Nanobody side chains at the surface of a DinB-like protein

The target is a DinB-like domain-containing protein from an unclassified member of the Chloroflexota, and the sequence used may be only one domain of it. The site combines helical surface, including His51, Arg62, Tyr137 and Glu144, with loops that carry Trp43 and Arg126. All structures and outcomes here express a computer model's judgment of the interface, and none comes from the laboratory.

Target sequence: MRTDDLHYDEDTAFTLADDAATIAAIVRRTPDEQLRAVKIGDWTAKEVIGHIADLAEIFAERVRRCAAEDRPALPGADQDVLHAERDNNDADPMALSKRLQAAHAEIVQLLQRTRVGDRVGVHAERGPVTAGWLGAYQSRHAHEHVTELQPHFPPR

Starting nanobody: QVQLQESGGGLVQAGDSLRLSCTTSGSMLGFDDFGWFRQAPGEEREFGASIFGLYDTDYADSVKGRFTISRDNAKNTVYLQMNSLKAEDTAVYYCAADYYGFLVKRGEYSYWGQGTQVTVSS

Folding the sequences together gives this model.
């Protein structure tokens, strides 16, 4: 699906919640040493989980501002600063999972409100975007990573 | 401090194939978008191909059907498979990338490699 064609709907909302639940289940059942040892490309599984949580919080903030403000200016992230702050191997994995769940729950809660999905923010790099599009972007992002994680941590 | 490094360039004959590789110094999993661009002597750098996420590809008309971009997160590598090469494909080829969440427009990349020369002789 093309990035410009992303739409937020009930399937998107379900996927946000389901992916967070999948991560929570992985974290609950997997020793931290294994989360730090299993590699997906150059990242450990724990680094992937932390990356999902970091982006989830950024997108929850973007959606929240669109819901609360009229055409807010959404700043571009400093790519070097964001990249330097992503050393999640030292974090408590339960804390990472809770951050992800809270962020995805907030996106779902805000976007289930009538008219919020159509509210516009003006992103520094991309220009006008809707809150719904922002939620759908995070949904696709998180789901791609969960799809890569799951084969390493099958459910019992 | 992410670095992109192209490889696989060289001198080939018209009609030949060549595969370029681009590796990242950090994990490729953080990047949303990769692109290949090229610049012939005395010309502006032009778009060749891009991949967004895992599956969403786009190509310039001049290379569509001959070039294929692909992404292998496990090998930390993006490829450009170039088939049916022509003299007009002679250029320095650059890999470019941007991170998830920064939402830059397609074709406006924050990180660039140093380039690899491809020369196609008749």
């Amino acid at each position: 699906m093309r990035t410009d064609d992303l739409h937020y709907d009930e399937d998107t909302a379900f996927t946000l919640a389901d992916d967070a639940a999948t991560i929570a289940a992985i974290v609950r059942r997997t020793p931290d040493e294994q989360l730090r040892a299993v590699k997906i490309g150059d990242w450990t599984a724990k680094e992937v989980i932390g990356h999902i949580a970091d982006l989830a919080e950024i997108f929850a903030e973007r959606v929240r501002r669109c819901a609360a403000e009229d055409r807010p200016a959404l700043p571009g992230a400093d790519q070097d600063v964001l990249h330097a702050e992503r050393d999640n191997n030292d974090a408590d994995p339960m804390a990472l999972s809770k951050r992800l769940q809270a962020a995805h729950a907030e996106i779902v809660q805000l976007l289930q409100r009538t008219r919020v999905g159509d509210r516009v923010g003006v992103h520094a790099e991309r220009g006008p975007v809707t809150a719904g599009w922002l939620g759908a972007y995070q949904s696709r992002h998180a789901h791609e990573h969960v799809t890569e994680l799951q084969p390493h941590f099958p459910p019992r | 401090q992410v670095q992109l490094q192209e490889s696989g360039g060289g001198l080939v004959q018209a009609g030949d194939s060549l595969r370029l590789s681009c590796t990242t110094s950090g994990s490729m999993l953080g990047f949303d978008d990769f692109g290949w661009f090229r610049q012939a002597p005395g010309e502006e750098r032009e778009f060749g191909a891009s991949i967004f996420g895992l599956y969403d590809t786009d190509y310039a008309d001049s290379v569509k059907g001959r070039f294929t971009i692909s992404r292998d997160n496990a090998k930390n590598t993006v490829y450009l498979q170039m088939n049916s090469l022509k003299a007009e494909d002679t250029a320095v080829y650059y890999c470019a990338a941007d991170y998830y969440g920064f939402l830059v427009k397609r074709g406006e990349y924050s990180y660039w490699g140093q380039g690899t020369q491809v020369t196609v002789s008749s």

Residues are numbered sequentially along each chain, without an antibody numbering scheme. The binder meets the target mainly through its variable loops, CDR1, CDR2 and CDR3. Each candidate makes one or more swaps in the template, the best binder so far, and is compared with it.

The first candidate swaps Gly30 to Arg in CDR1 and Lys105 to Pro in CDR3. The glycine only grazes the target's Trp43 and His51, while the lysine lies against its Arg126. The pair is predicted to improve binding and becomes the template. Arg30 rests on Trp43 and forms a salt bridge with the target's Glu85, while Pro105 just brushes its Glu125. Either the added contacts or the removal of a positive charge beside Arg126 could be responsible.

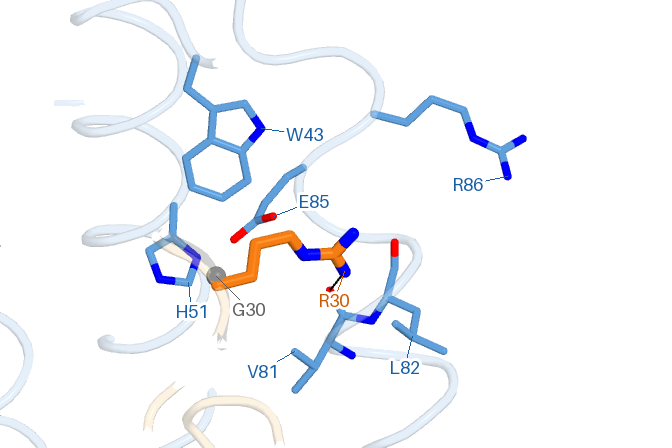
Gly30 to Arg near the target's Trp43 and Glu85, with the old side chain gray, the new one orange and target residues blue. Only one of the repeated predictions is pictured each time, with dashes for its possible hydrogen bonds; the text counts only contacts that most of the models share.

In CDR3, Phe102 to His is next combined with Leu103 to Tyr. Phe102 touches the target's Ala77, Asp78 and Val81, and Leu103 sits among its Phe59, His123, Arg126, Trp133 and Tyr137. This candidate comes out far behind in the prediction. His102 contacts the target's Glu125 instead, and Tyr103 keeps the leucine's neighbors while adding a hydrogen bond to the target's Arg62. The binder's Tyr100 loses its bond to the target's Glu144. A larger side chain at 103 may displace the loop, though either swap could be at fault.

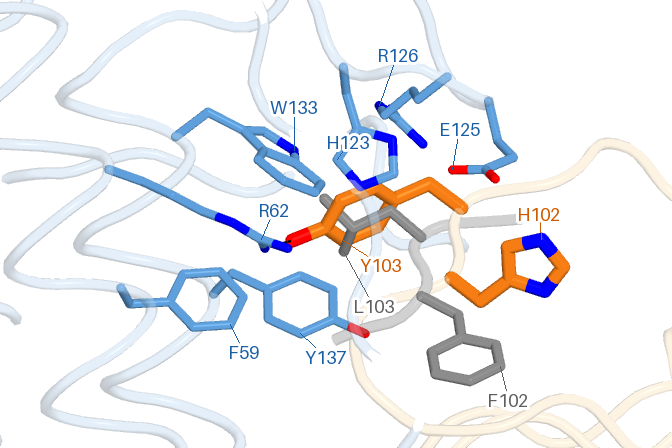
Leu103 to Tyr and Phe102 to His, with the target's Phe59, Arg62, Glu125 and Trp133.

Leu103 to His, made alone, probes the same largely aromatic pocket of the target. It is computed to be strongly unfavorable, and the binder has no reliable placement. The pocket probably prefers a branched, nonpolar side chain to a ring bearing polar atoms, which would also fit the tyrosine result.

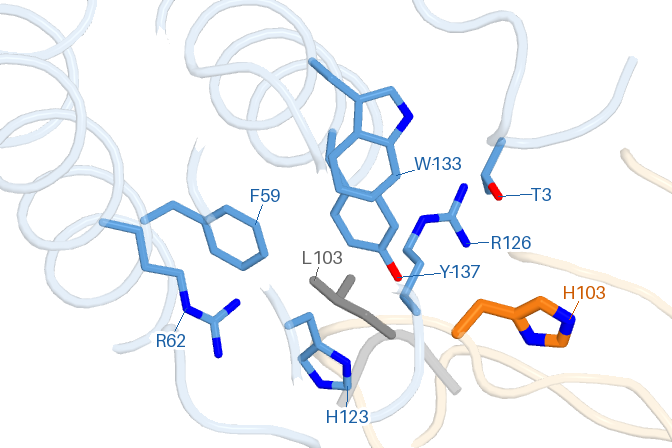
Leu103 to His among the target's Phe59, His123, Trp133 and Tyr137.

Another candidate joins Gly53 to Asn in CDR2 with Tyr99 to Phe in CDR3. Gly53 lightly touches the target's Arg140 and Glu144, and Tyr99 leans on its Leu82. Together the swaps are predicted to impair binding. Asn53 presses against Arg140 and Glu144, Phe99 contacts the target's Val81 instead, and the binder's Leu54 loses its backbone hydrogen bond to Glu144. A side chain at 53 may disturb that neighboring bond, but the missing tyrosine hydroxyl could also matter.

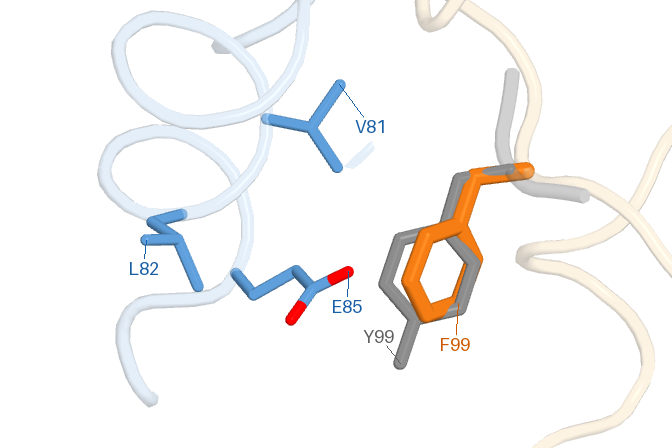
Tyr99 to Phe beside the target's Val81, Leu82 and Glu85.

Arg30 to Gly is then paired with Phe52 to Val in CDR2. The arginine engages the target's Trp43 and Glu85, and the phenylalanine covers its Thr3, Tyr137 and Arg140. The result is computed to be highly unfavorable, with no dependable model of the complex. Since the starting binder docks with Gly30, suspicion falls more on the lost aromatic ring, although this pair cannot prove it.

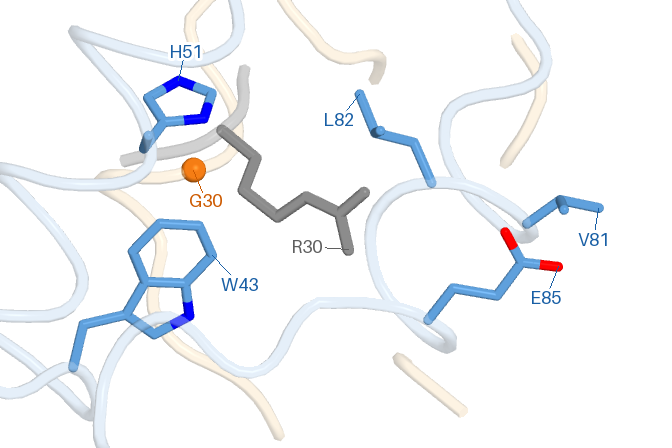
Arg30 to Gly near the target's Trp43 and Glu85.

Tyr100 to Ala removes a CDR3 side chain that lies against the target's Tyr137 and His141 and hydrogen bonds to its Glu144. The candidate comes out far ahead in the prediction and takes over as the template. Ala100 touches the target's Leu55, and the binder's Asp32 now lies near the like-charged Glu144. These contacts do not explain the gain. Perhaps the tyrosine is too bulky here, and removing it lets the surrounding loops settle.

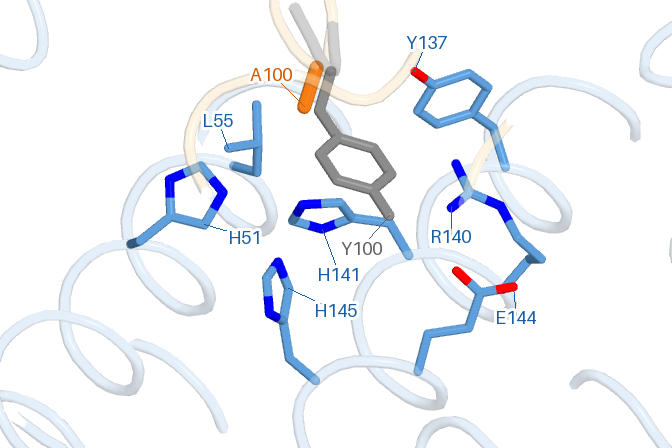
Tyr100 to Ala, with the target's Leu55, Tyr137, His141 and Glu144.

In CDR1, Ser27 to Ala deletes the hydroxyl from a residue resting on the target's Trp43. This small swap is predicted to impair binding severely. Ala27 has no consistent contact, and the binder shifts. Its Leu29 leaves the target's Ile40 and His145, while its Asp32 trades a hydrogen bond with the target's Tyr137 for bonds with His51 and His141. The serine hydroxyl may help hold the loop in shape.

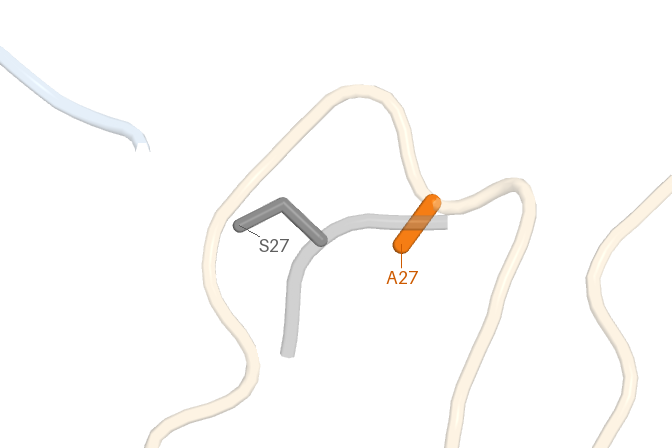
Ser27 to Ala, with the old binder laid onto the new pose and no target residue close enough to draw.

Leu29 to Arg alters a CDR1 residue that nestles among the target's Ile40, Trp43 and His145 and bonds through its backbone to His51. The prediction puts this candidate far behind. Arg29 keeps those contacts, adding a hydrogen bond to the Ile40 backbone and a salt bridge with the target's Glu148. However, the binder's Leu54 and Asn73 stop packing against Glu148. The arginine seems to compete with its own neighbors while bringing charge into a spot suited to leucine.

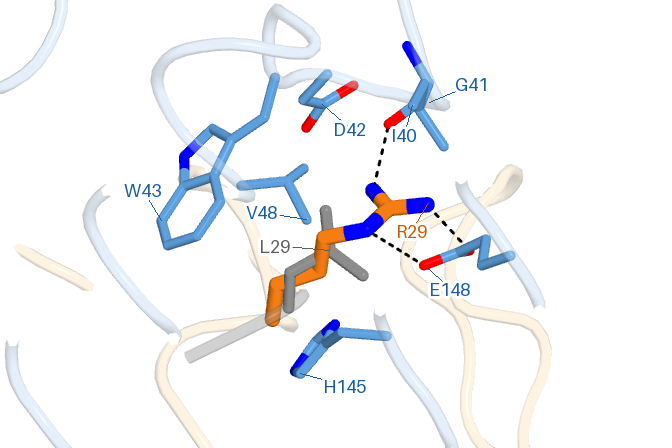
Leu29 to Arg among the target's Ile40, Trp43, His145 and Glu148.

One candidate combines Asp56 to Leu in CDR2 with Tyr99 to Thr and Ala100 to Phe in CDR3. Asp56 touches the target's Met1 and Arg2 and hydrogen bonds to the Arg2 backbone. Tyr99 lies on the target's Val81 and Leu82, and Ala100 on its Leu55. The combination is computed to be very unfavorable and yields no trustworthy pose. Restored bulk at 100 is a plausible cause, but so are the lost acid and the smaller residue at 99.

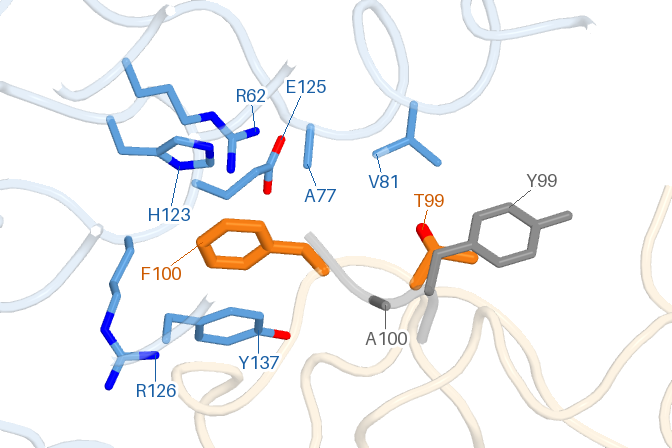
Ala100 to Phe and Tyr99 to Thr, laid onto the template's pose near the target's Arg62, Val81 and Tyr137.

Asp56 to Lys, on its own, reverses the charge facing the target's Met1 and Arg2. Predicted binding is greatly impaired, and the binder's position becomes uncertain. Lysine, like leucine, cannot accept a backbone hydrogen bond through its side chain, and it may also be repelled by Arg2.

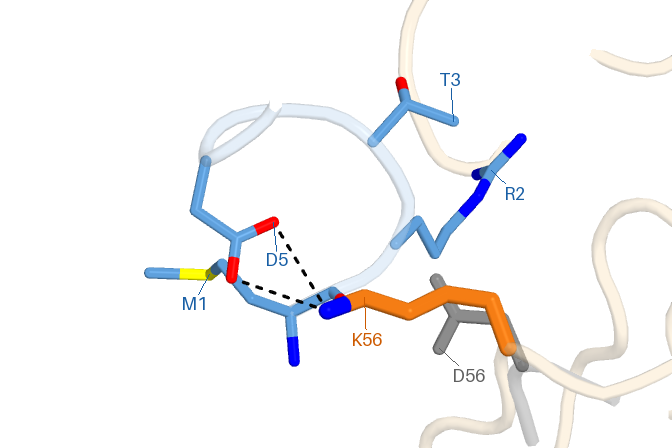
Asp56 to Lys beside the target's Met1, Arg2 and Thr3.

Ser27 to Met lengthens the CDR1 side chain that meets the target's Trp43. It too comes out far behind in the prediction, without a convincing docked arrangement. With both alanine and methionine faring poorly, the position appears to need the hydroxyl more than any added nonpolar surface.

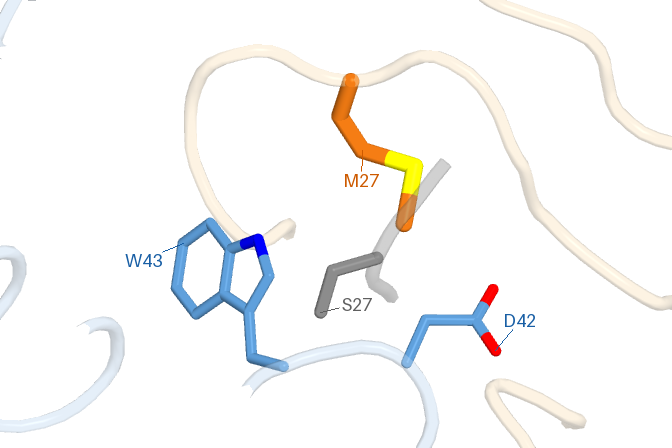
Ser27 to Met, laid onto the template's pose beside the target's Asp42 and Trp43.

Gly26 to Glu in CDR1 is tested with Gly101 to Ala in CDR3. Gly26 skims the target's Asp42, while the backbone of Gly101 hydrogen bonds to its Arg62 and Tyr137. The pair is computed to be strongly unfavorable, and no clear pose emerges. Glu26 may be repelled by Asp42, or the added methyl at 101 may obstruct the close approach that backbone bonds require.

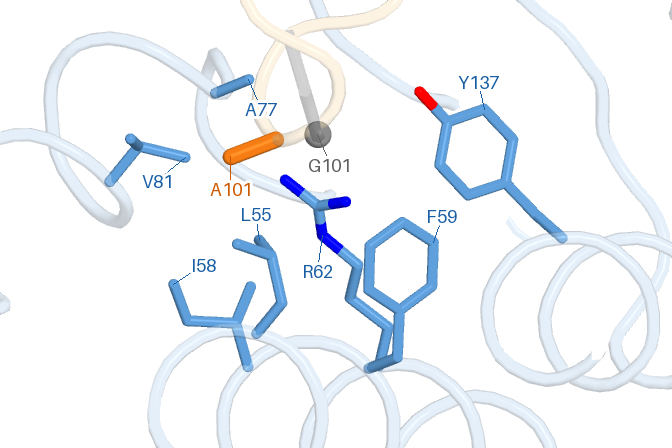
Gly101 to Ala, laid onto the template's pose near the target's Phe59, Arg62 and Tyr137.

Within CDR3, Asp98 to Asn, Phe102 to Ser and Val104 to Leu are made together. Asp98 has no lasting target contact, Phe102 lies on the target's Ala77, Asp78 and Val81, and Val104 touches its Glu125. The candidate comes out ahead in the prediction and is the new template. Asn98 remains free, Ser102 meets the target's Gln79, and Leu104 keeps Glu125 while adding a backbone hydrogen bond to the target's Arg126. The binder's Tyr99 gains contact with the target's Gln79 and His83, and its Leu103 with Arg62. The loop seems to seat better overall, though no single swap can be credited.

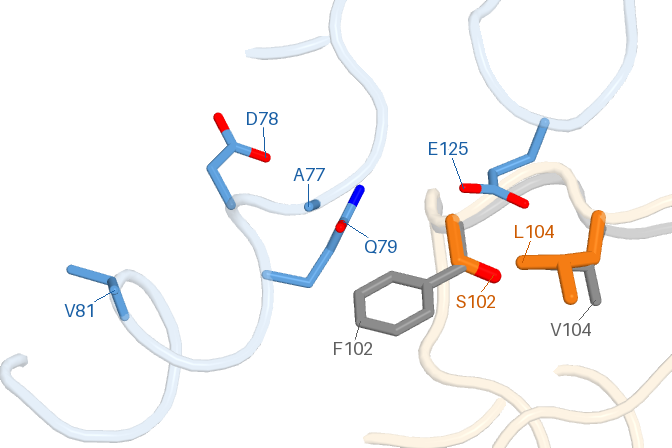
Phe102 to Ser and Val104 to Leu, with the target's Ala77, Gln79, Val81 and Glu125.

Arg30 to Gly returns, this time with Gly53 to Tyr. Arg30 now touches the target's Trp43 and His83, and Gly53 grazes its Arg140 and Glu144. These swaps are predicted to impair binding sharply. Gly30 makes only faint contact, while Tyr53 hydrogen bonds to the target's His145 and Glu148. Meanwhile the binder's Leu29 loses its backbone bond to the target's His51, and its Asp32 loses a salt bridge with Arg140. As with asparagine, a side chain at 53 may cost more nearby than it adds, although Gly30 could contribute.

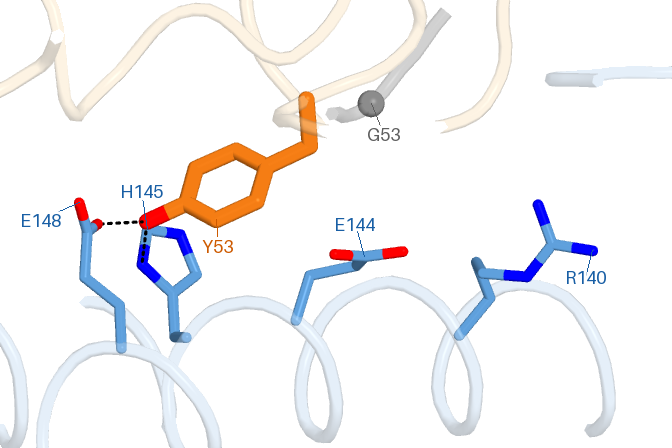
Gly53 to Tyr among the target's Arg140, Glu144, His145 and Glu148.

Arg30 to Ser shortens the same CDR1 residue, which spans the target's Trp43 and His83. The prediction is essentially level, and the template keeps its arginine. Ser30 still touches Trp43, suggesting that neither the length nor the charge of arginine is needed at this stage.

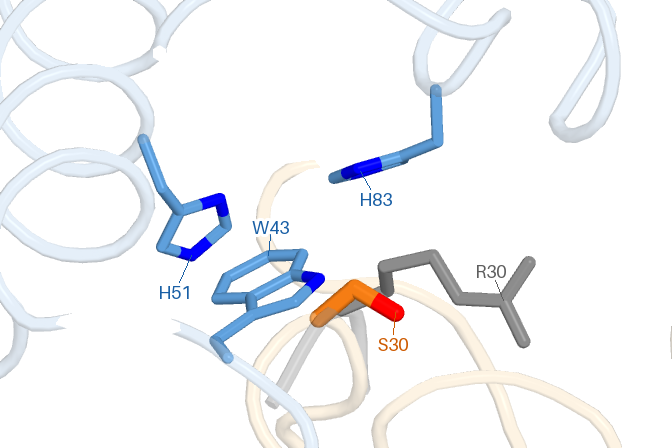
Arg30 to Ser beside the target's Trp43, His51 and His83.

Phe52 to Thr replaces the CDR2 ring covering the target's Thr3, Tyr137 and Arg140. This swap is computed to be very unfavorable. Thr52 scarcely reaches Thr3, the binder's Asp32 loses its salt bridge with Arg140, and its Leu54 loses the backbone bond to the target's Glu144. In keeping with the valine candidate, a short branched residue seems unable to fill the space and support these neighbors.

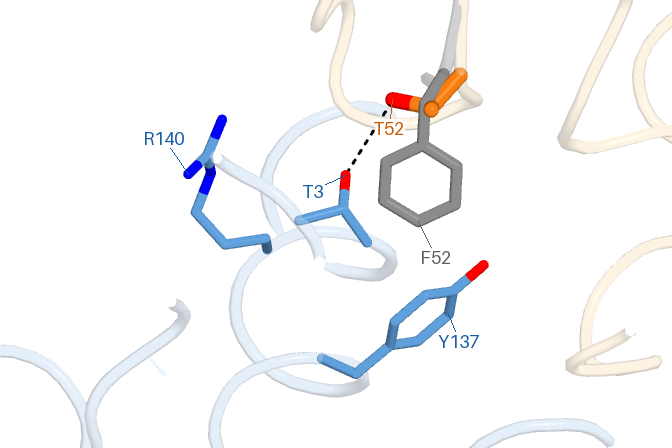
Phe52 to Thr, with the target's Thr3, Tyr137 and Arg140.

Asp32 to Gly in CDR1 is combined with Leu54 to Ile in CDR2. Asp32 hydrogen bonds to the target's Tyr137 and pairs with its Arg140, despite lying near Glu144. Leu54 touches the target's Glu144 and Glu148 and bonds to the former through its backbone. In the prediction, the candidate comes out far behind. Gly32 makes no stable contact, Ile54 retains only Glu144, and the binder shifts, pulling its Leu29 off the target's Ile40, Trp43 and His51. Loss of the aspartate's anchoring is a likely cause, though isoleucine may share the blame.

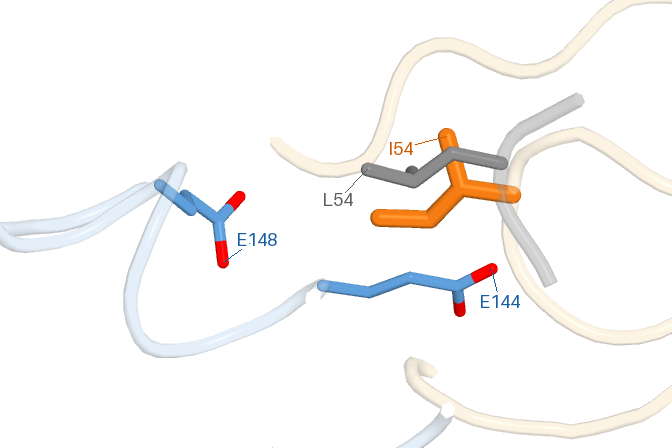
Leu54 to Ile beside the target's Glu144 and Glu148.

The best design is therefore the template carrying Gly30 to Arg, Asp98 to Asn, Tyr100 to Ala, Phe102 to Ser, Val104 to Leu and Lys105 to Pro. It comes out far ahead of the starting nanobody in the prediction, with a confidently modelled interface.

Final nanobody: QVQLQESGGGLVQAGDSLRLSCTTSGSMLRFDDFGWFRQAPGEEREFGASIFGLYDTDYADSVKGRFTISRDNAKNTVYLQMNSLKAEDTAVYYCAANYAGSLLPRGEYSYWGQGTQVTVSS

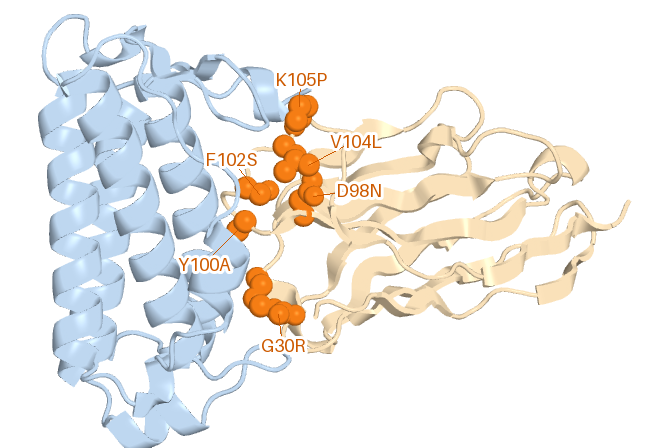
The final complex, with the target pale blue, the binder pale orange and side chains that differ from the start as orange spheres.

Against this target, the predictions favor leucine at binder position 103, in the pocket around the target's Phe59 and Trp133, and at 29, among its Ile40, Trp43 and His145. They favor the aromatic Phe52 over the target's Tyr137 and Arg140, the hydroxyl-bearing Ser27 beside its Trp43, and the acidic Asp56 at its amino terminus. Position 100 does better with alanine than with tyrosine, while 30 accepts arginine or serine. Evidence from combined swaps, which is less direct, supports keeping the binder's Asp32, Tyr99, Gly53 and Gly101, along with the revised CDR3.

The predictions discourage polar rings at 103, arginine at 29, short side chains at 52, nonpolar replacements at 27, positive charge at 56 and bulk at 100. They also caution against adding a hydrogen bond or salt bridge where the new side chain costs neighboring residues their own contacts.